The starting design was a 92-residue minibinder modelled against a carbon-nitrogen hydrolase family protein from Xanthomonas. All structures and binding outcomes described here were computed, and none was measured in an assay.

Target sequence: MRLTAAQILSTPGQIEENISKHLNVIRLPARKNADVLVFPELSLTGYEPALAQALAVHPIDGRFDAFQVASDRYGMLIAIGVPTKGAKGIEISMICFQPGLERTTYSKQQLHLDELPFFTPGTEQRVLRHADQVLAPAICYESLQASHAE

Starting design: RVYHYFSLPSNVEVDVILEVGGPIRLYTVPGRVVVYVDRDRLRRLSPKRAPVEVREVDGRIEIIALDQDRAKVEAVEEGDHLILRITRLDDQ

The two are predicted to dock like this:
Amino acid sequence: MRLTAAQILSTPGQIEENISKHLNVIRLPARKNADVLVFPELSLTGYEPALAQALAVHPIDGRFDAFQVASDRYGMLIAIGVPTKGAKGIEISMICFQPGLERTTYSKQQLHLDELPFFTPGTEQRVLRHADQVLAPAICYESLQASHAE
Amino acid sequence: RVYHYFSLPSNVEVDVILEVGGPIRLYTVPGRVVVYVDRDRLRRLSPKRAPVEVREVDGRIEIIALDQDRAKVEAVEEGDHLILRITRLDDQ
Repeated sequence: MRLTAAQILSTPGQIEENISKHLNVIRLPARKNADVLVFPELSLTGYEPALAQALAVHPIDGRFDAFQVASDRYGMLIAIGVPTKGAKGIEISMICFQPGLERTTYSKQQLHLDELPFFTPGTEQRVLRHADQVLAPAICYESLQASHAE
Repeated sequence: RVYHYFSLPSNVEVDVILEVGGPIRLYTVPGRVVVYVDRDRLRRLSPKRAPVEVREVDGRIEIIALDQDRAKVEAVEEGDHLILRITRLDDQ
């Protein structure tokens, strides 16, 4: 399995512009035979906690349909970062797109102390299956070498 | 600046895409990648996202695998992006 981590620079608050930037990057890992493409935490908005309430989206937001098209086209799991509206407040979420599957949302469970005024923790663990591997989403300060298998 | 991660098996091969902006000059030598970038772009290279070390040597940037006995780092320029490929060395 090959994972690509894309460290792109988001324009604060400009969701549509950031979507276009994400989509433009996807061809690079696709050309390199990536199985998984991961974008940074809150990559669709930038890390802007004070803006999260105004920027938060529903997980089923139709503006993200192009990521499903790209996932289907390239056979790639694509994970994007965005603030989402949850039952208790705004969550820091990863939305995952897989070929032929409905999108899955994972919300950060362990918030940093300075995030608590703006966000609420997620309550569900997730496990995804892709390219004969089992993946467990994590959102925080963990490195790429952090693996549930070690 | 904090990334999404998966809990992954240790045999996963990793690429890192860095948005650098503008032209990139680079070359690869055994065990490292040398990149000619200005200091303003250095802040966009983050070793926290990949198993690499970033050094400044004689006015250039060297990117080195953190465990050179178990991994190598290769780099390719693609437009405004630097693609780092981190390959585990066969330990047979």

The binder's first strand, from Glu13 to Glu19, paired backbone to backbone with the target's N-terminal strand, from Met1 to Gln7. Binder Asp15, Glu19 and Glu78 formed salt bridges with target Arg2, Lys21 and Arg31, respectively. The binder's N-terminal loop placed Phe6 among hydrophobic target residues, including Val38 and Met94. Each candidate was made from, and compared with, the best design so far, termed the template.

Due to E19Q and E78A, the predicted interaction was undermined. The candidate could not be placed reliably on the target. Both substitutions removed a negative charge, so losing the salt bridges to target Lys21 and Arg31 was a plausible cause.

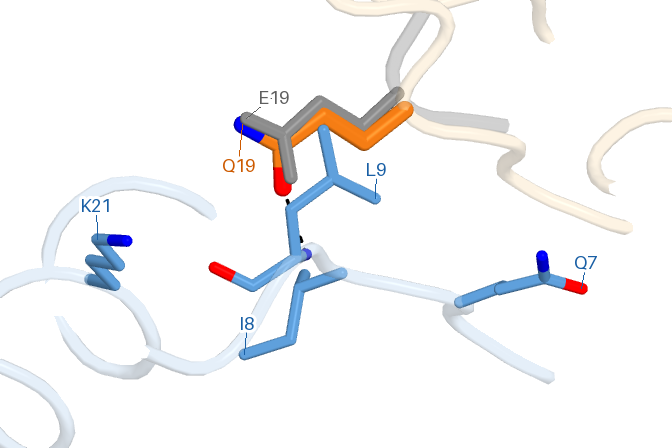
E19Q near target Gln7, Leu9 and Lys21, with the old side chain gray, the new one orange and target residues blue. These views use one predicted model apiece and draw its polar contacts as dashes; some don't hold up in repeat predictions, and the text doesn't count them.

For V16I with R49K, binding was predicted to be about as tight as before, and the template was retained. Binder position 16 only grazed target Ala5 with either side chain, while Lys49 gained a marginal approach to target Ser143 and Leu144. Both conservative changes lay at the fringe of the interface.

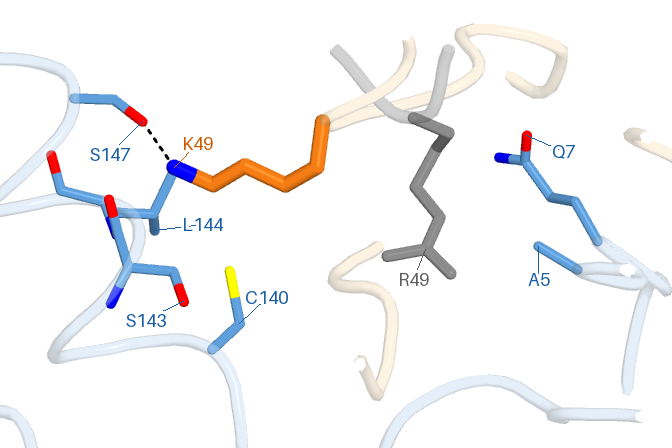
R49K with target Gln7, Cys140, Ser143 and Leu144.

Given V35I and H81F, the binder was expected to bind better, and this candidate became the template. On the binder's seventh strand, His81 had rested against target Leu28, whereas Phe81 also reached Val25. A nonpolar ring probably suited this hydrophobic helix face. Binder position 35 stayed clear of the target, although an indirect contribution remained possible.

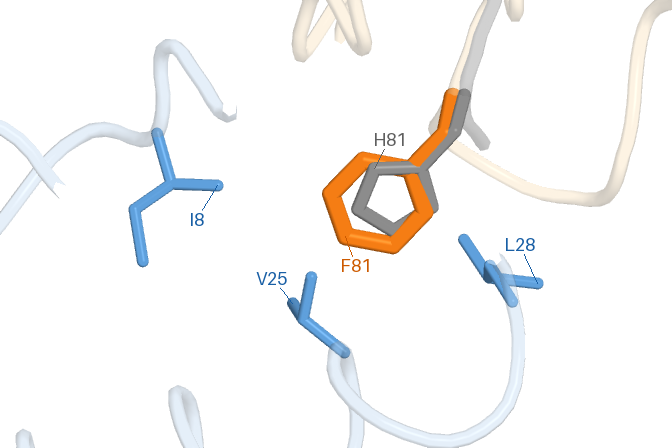
H81F with target Ile8, Val25 and Leu28.

With Y5E and N11D, the modelled hold on the target loosened. Binder loop position 5 lost its backbone hydrogen bond to target Ala138. Asp11 formed hydrogen bonds to target Met1 and Gln133, which Asn11 had only brushed, but these apparently did not compensate.

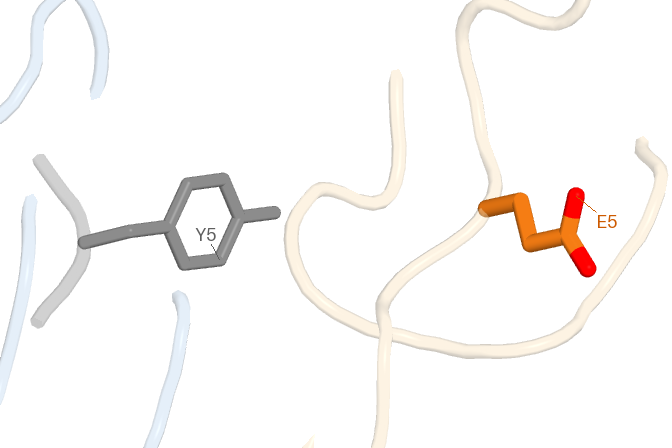
Y5E, with the old binder laid onto the new pose and no target residue close enough to draw.

Y3K, L45Q and R49M together weakened the computed interaction. Binder Lys3 skimmed target Ile139 to Tyr141, helix residue Gln45 met target Leu9, and Met49 lay against target Gln7, where Arg49 had only grazed Cys140. These added contacts did not explain the decline.

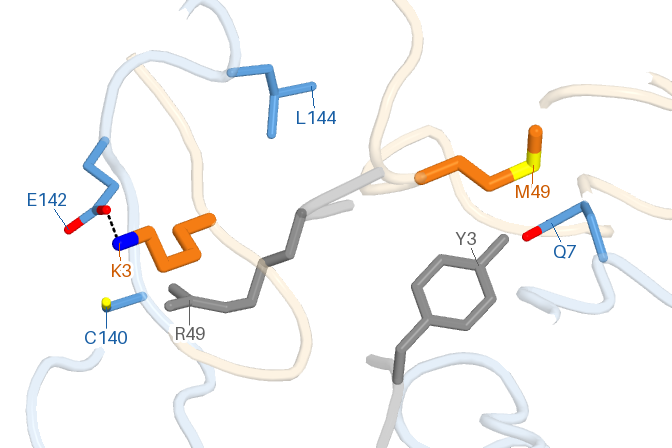
Y3K and R49M with target Gln7, Cys140 and Leu144, the old binder laid onto the new pose.

For H4Q with E19P, predicted binding was far looser. Binder His4 had hydrogen-bonded to the backbone of target Phe39 and Glu41, whereas Gln4 only brushed Ala138 and Ile139. Pro19, lacking both an amide hydrogen and a charge, lost the hydrogen bonds to target Gln7 and Leu9 and the bridge to Lys21. The pose shifted, and binder Arg44 left target Leu9.

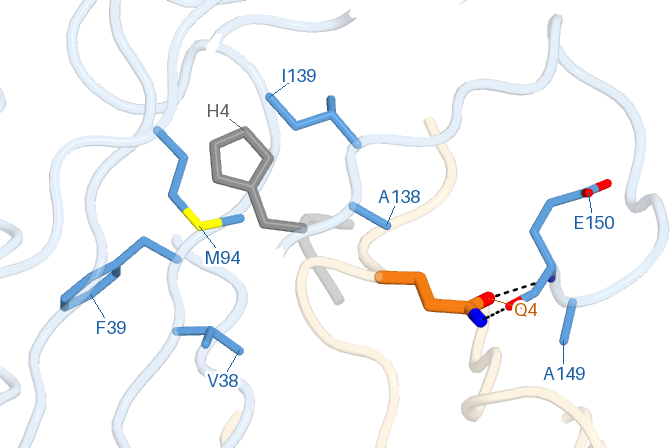
H4Q with target Val38, Phe39, Ala138 and Ile139.

Given H4I, V16L and E19S, the binder was expected to bind far worse. No dependable placement emerged. Isoleucine could not offer the side-chain hydrogen bonding of binder His4, and serine could not replace Glu19 in the salt bridge to target Lys21. Either loss may have mattered, as might the change at the marginal position 16.

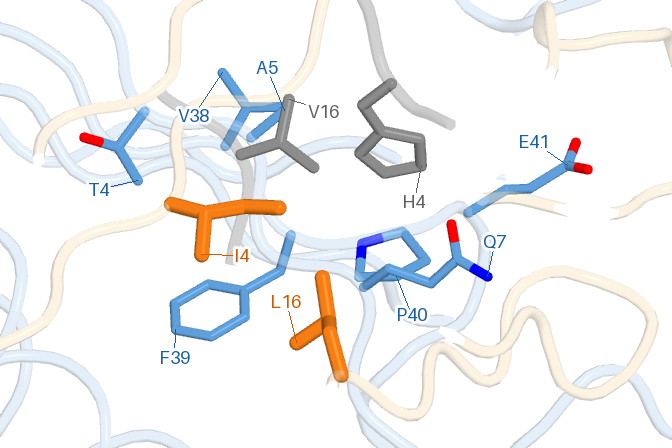
H4I and V16L with target Ala5, Phe39, Pro40 and Glu41, the variant laid onto the earlier design's pose.

With Y5E and V37S, the predicted hold tightened, giving a new template. This time binder Glu5 kept the backbone bond to target Ala138 and also lay against Val38 and Met94. Binder Lys48 gained a backbone hydrogen bond with target Gln7, while position 37 remained away from the target. Because Y5E had also appeared in a weaker candidate, its effect seemed to depend on context.

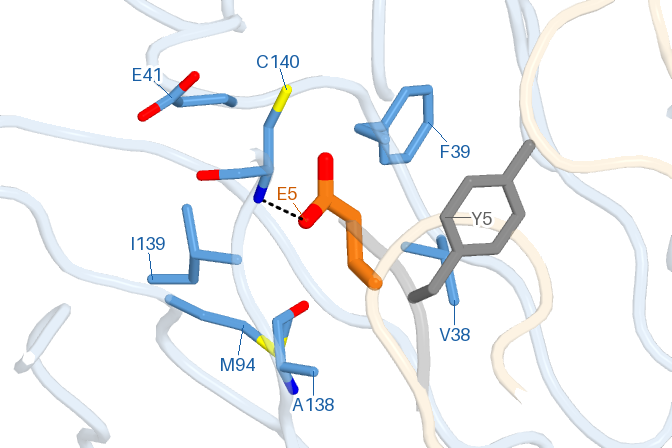
Y5E with target Val38, Met94 and Ala138.

Due to Y3R, H4Q and D69T, the modelled interaction was severely undermined. Binder Arg3 gained a salt bridge to target Glu41 but sat near the like charge of Lys108. Gln4 moved from a slight contact with target Val38 to slight contacts around Ile139, and position 69 made none. Binder Ser46 and Lys48 lost their bonds to target Gln7, and Glu78 lost a bridge to target Lys32, perhaps outweighing the gain.

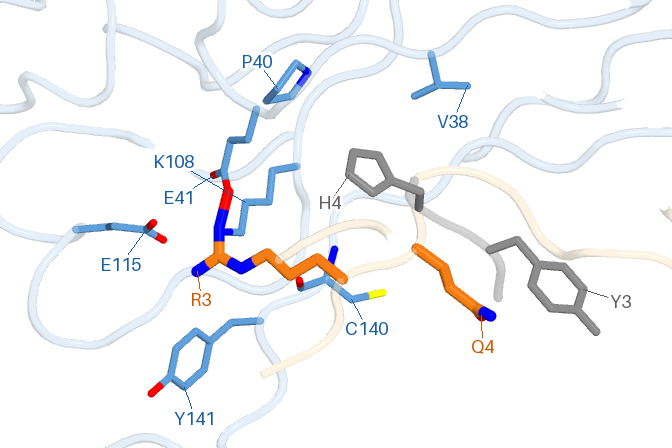
H4Q and Y3R with target Val38, Glu41, Lys108 and Cys140.

With only Y3R and H4Q, binding was again predicted to be far looser, so D69T was not needed for the decline. Binder Arg3 found no stable partner, and Gln4 settled against target Cys140. The pose moved, and binder Glu5 lost its contacts with target Val38, Met94 and Ala138.

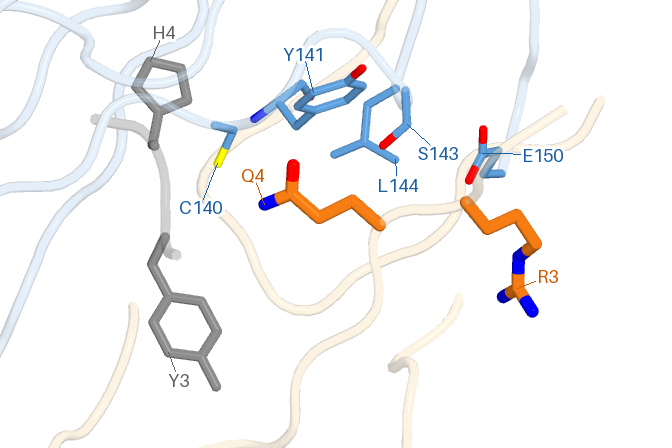
H4Q and Y3R with target Cys140 and Tyr141, the old binder laid onto the new pose.

Given E19K and F81Y, the binder was expected to bind far worse. Its position on the target could not be established. Binder Lys19 would have faced the like charge of target Lys21, and Tyr81 would have brought a hydroxyl toward the nonpolar target Val25 and Leu28. Their effects were not separated.

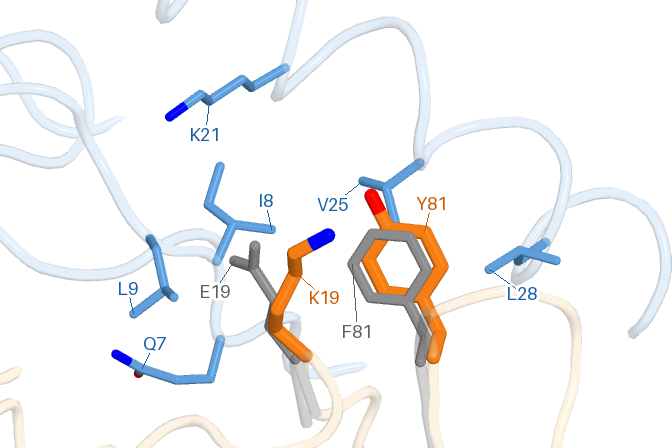
E19K and F81Y with target Leu9, Lys21, Val25 and Leu28.

With Y3R, H4Q and P51A, the computed hold loosened greatly. Binder Gln4 hydrogen-bonded to the backbone of target Phe39, Arg3 grazed target Glu41 and Cys140, and position 51 stayed out of contact. The pose nevertheless shifted, parting binder Glu5 from target Val38 and Met94 and breaking the bond between binder Arg44 and target Gln7.

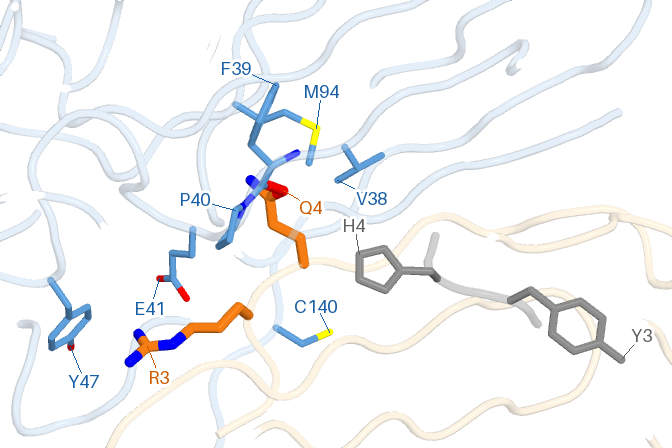
H4Q and Y3R with target Phe39, Glu41 and Cys140, the old binder laid onto the new pose.

Due to E19D and R44K, the predicted interaction was weakened. Binder Asp19 kept the backbone pairing with target Gln7 but lost Leu9 and Lys21, suggesting that charge was insufficient without glutamate's reach. In the binder's helix, Lys44 only brushed target Leu9 and lacked Arg44's bond to Gln7. The Gln7 bonds of binder Ser46 and Lys48 also disappeared.

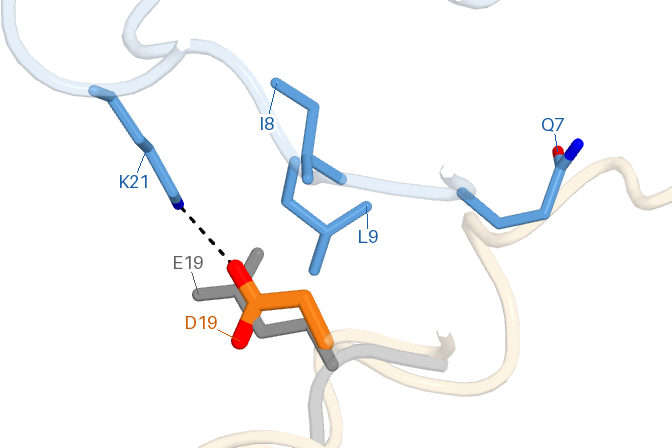
E19D with target Gln7, Leu9 and Lys21.

For Y3H, E5D and S46T, predicted binding was tighter, and the candidate became the template. Binder His3 rested against target Cys140, where Tyr3 had made no stable contact, and Thr46 preserved the backbone bond with target Gln7. Asp5 gave up the contacts of Glu5 and only grazed target Ser143, so the contacts did not fully explain the gain.

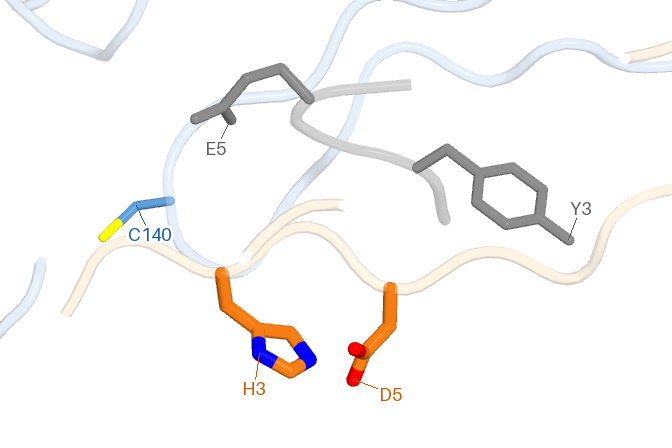
E5D and Y3H with target Cys140, the old binder laid onto the new pose.

Given H3R, A71V and E74S, the binder was expected to bind far worse. Binder Arg3 lost the contact with target Cys140, while positions 71 and 74, on the sixth strand, touched the target neither before nor after. Binder Arg44 and Lys48 lost their bonds to target Gln7, and Ile83 left target Lys32. Arg3 was a plausible cause, though it was never tested alone.

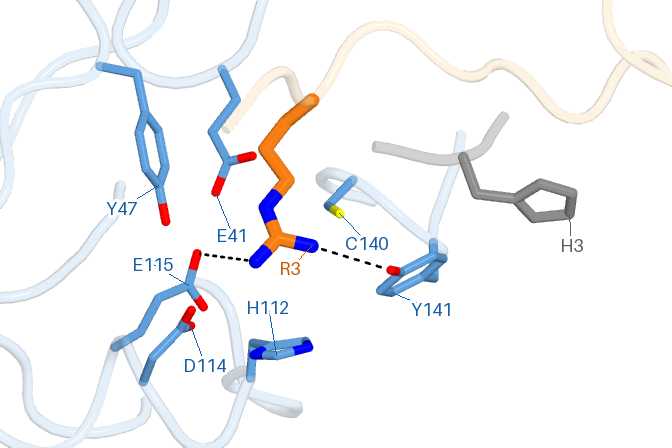
H3R with target Glu41, Cys140 and Tyr141, the old binder laid onto the new pose.

The best design carried Y3H, Y5D, V35I, V37S, S46T and H81F relative to the start. It was predicted to bind far better than the starting design, with a confidently modelled interface.

Final design: RVHHDFSLPSNVEVDVILEVGGPIRLYTVPGRVVIYSDRDRLRRLTPKRAPVEVREVDGRIEIIALDQDRAKVEAVEEGDFLILRITRLDDQ

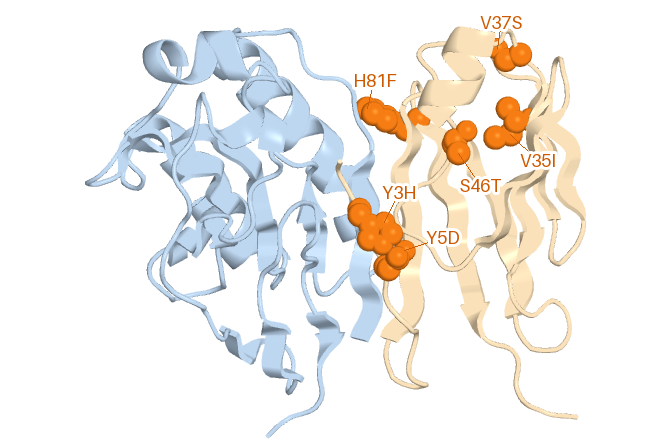
The final complex, with the target pale blue, the binder pale orange and side chains differing from the start as orange spheres.

Overall, the predictions favored a binder strand paired with target Met1 to Gln7, with acidic Glu13 and Asp15 beside target Arg2 and hydrophobic Ile17 against target Leu28 and Pro29. These binder residues were never varied. Position 19 appeared to need glutamate's charge and length to reach target Lys21. The favored design also presented nonpolar Phe81 to target Val25 and Leu28, acidic Glu78 to target Arg31 and His3 to target Cys140, and kept the backbone bonds linking binder positions 44, 46 and 48 with target Gln7.

The predictions disfavored replacing binder Glu19, placing arginine or lysine at position 3, and replacing His4, even though His4 held no steady contact in the final model. These substitutions always came with others, so individual effects remained inferences. New local contacts were generally a poor trade when the pose shifted or the bonds to target Gln7 were lost.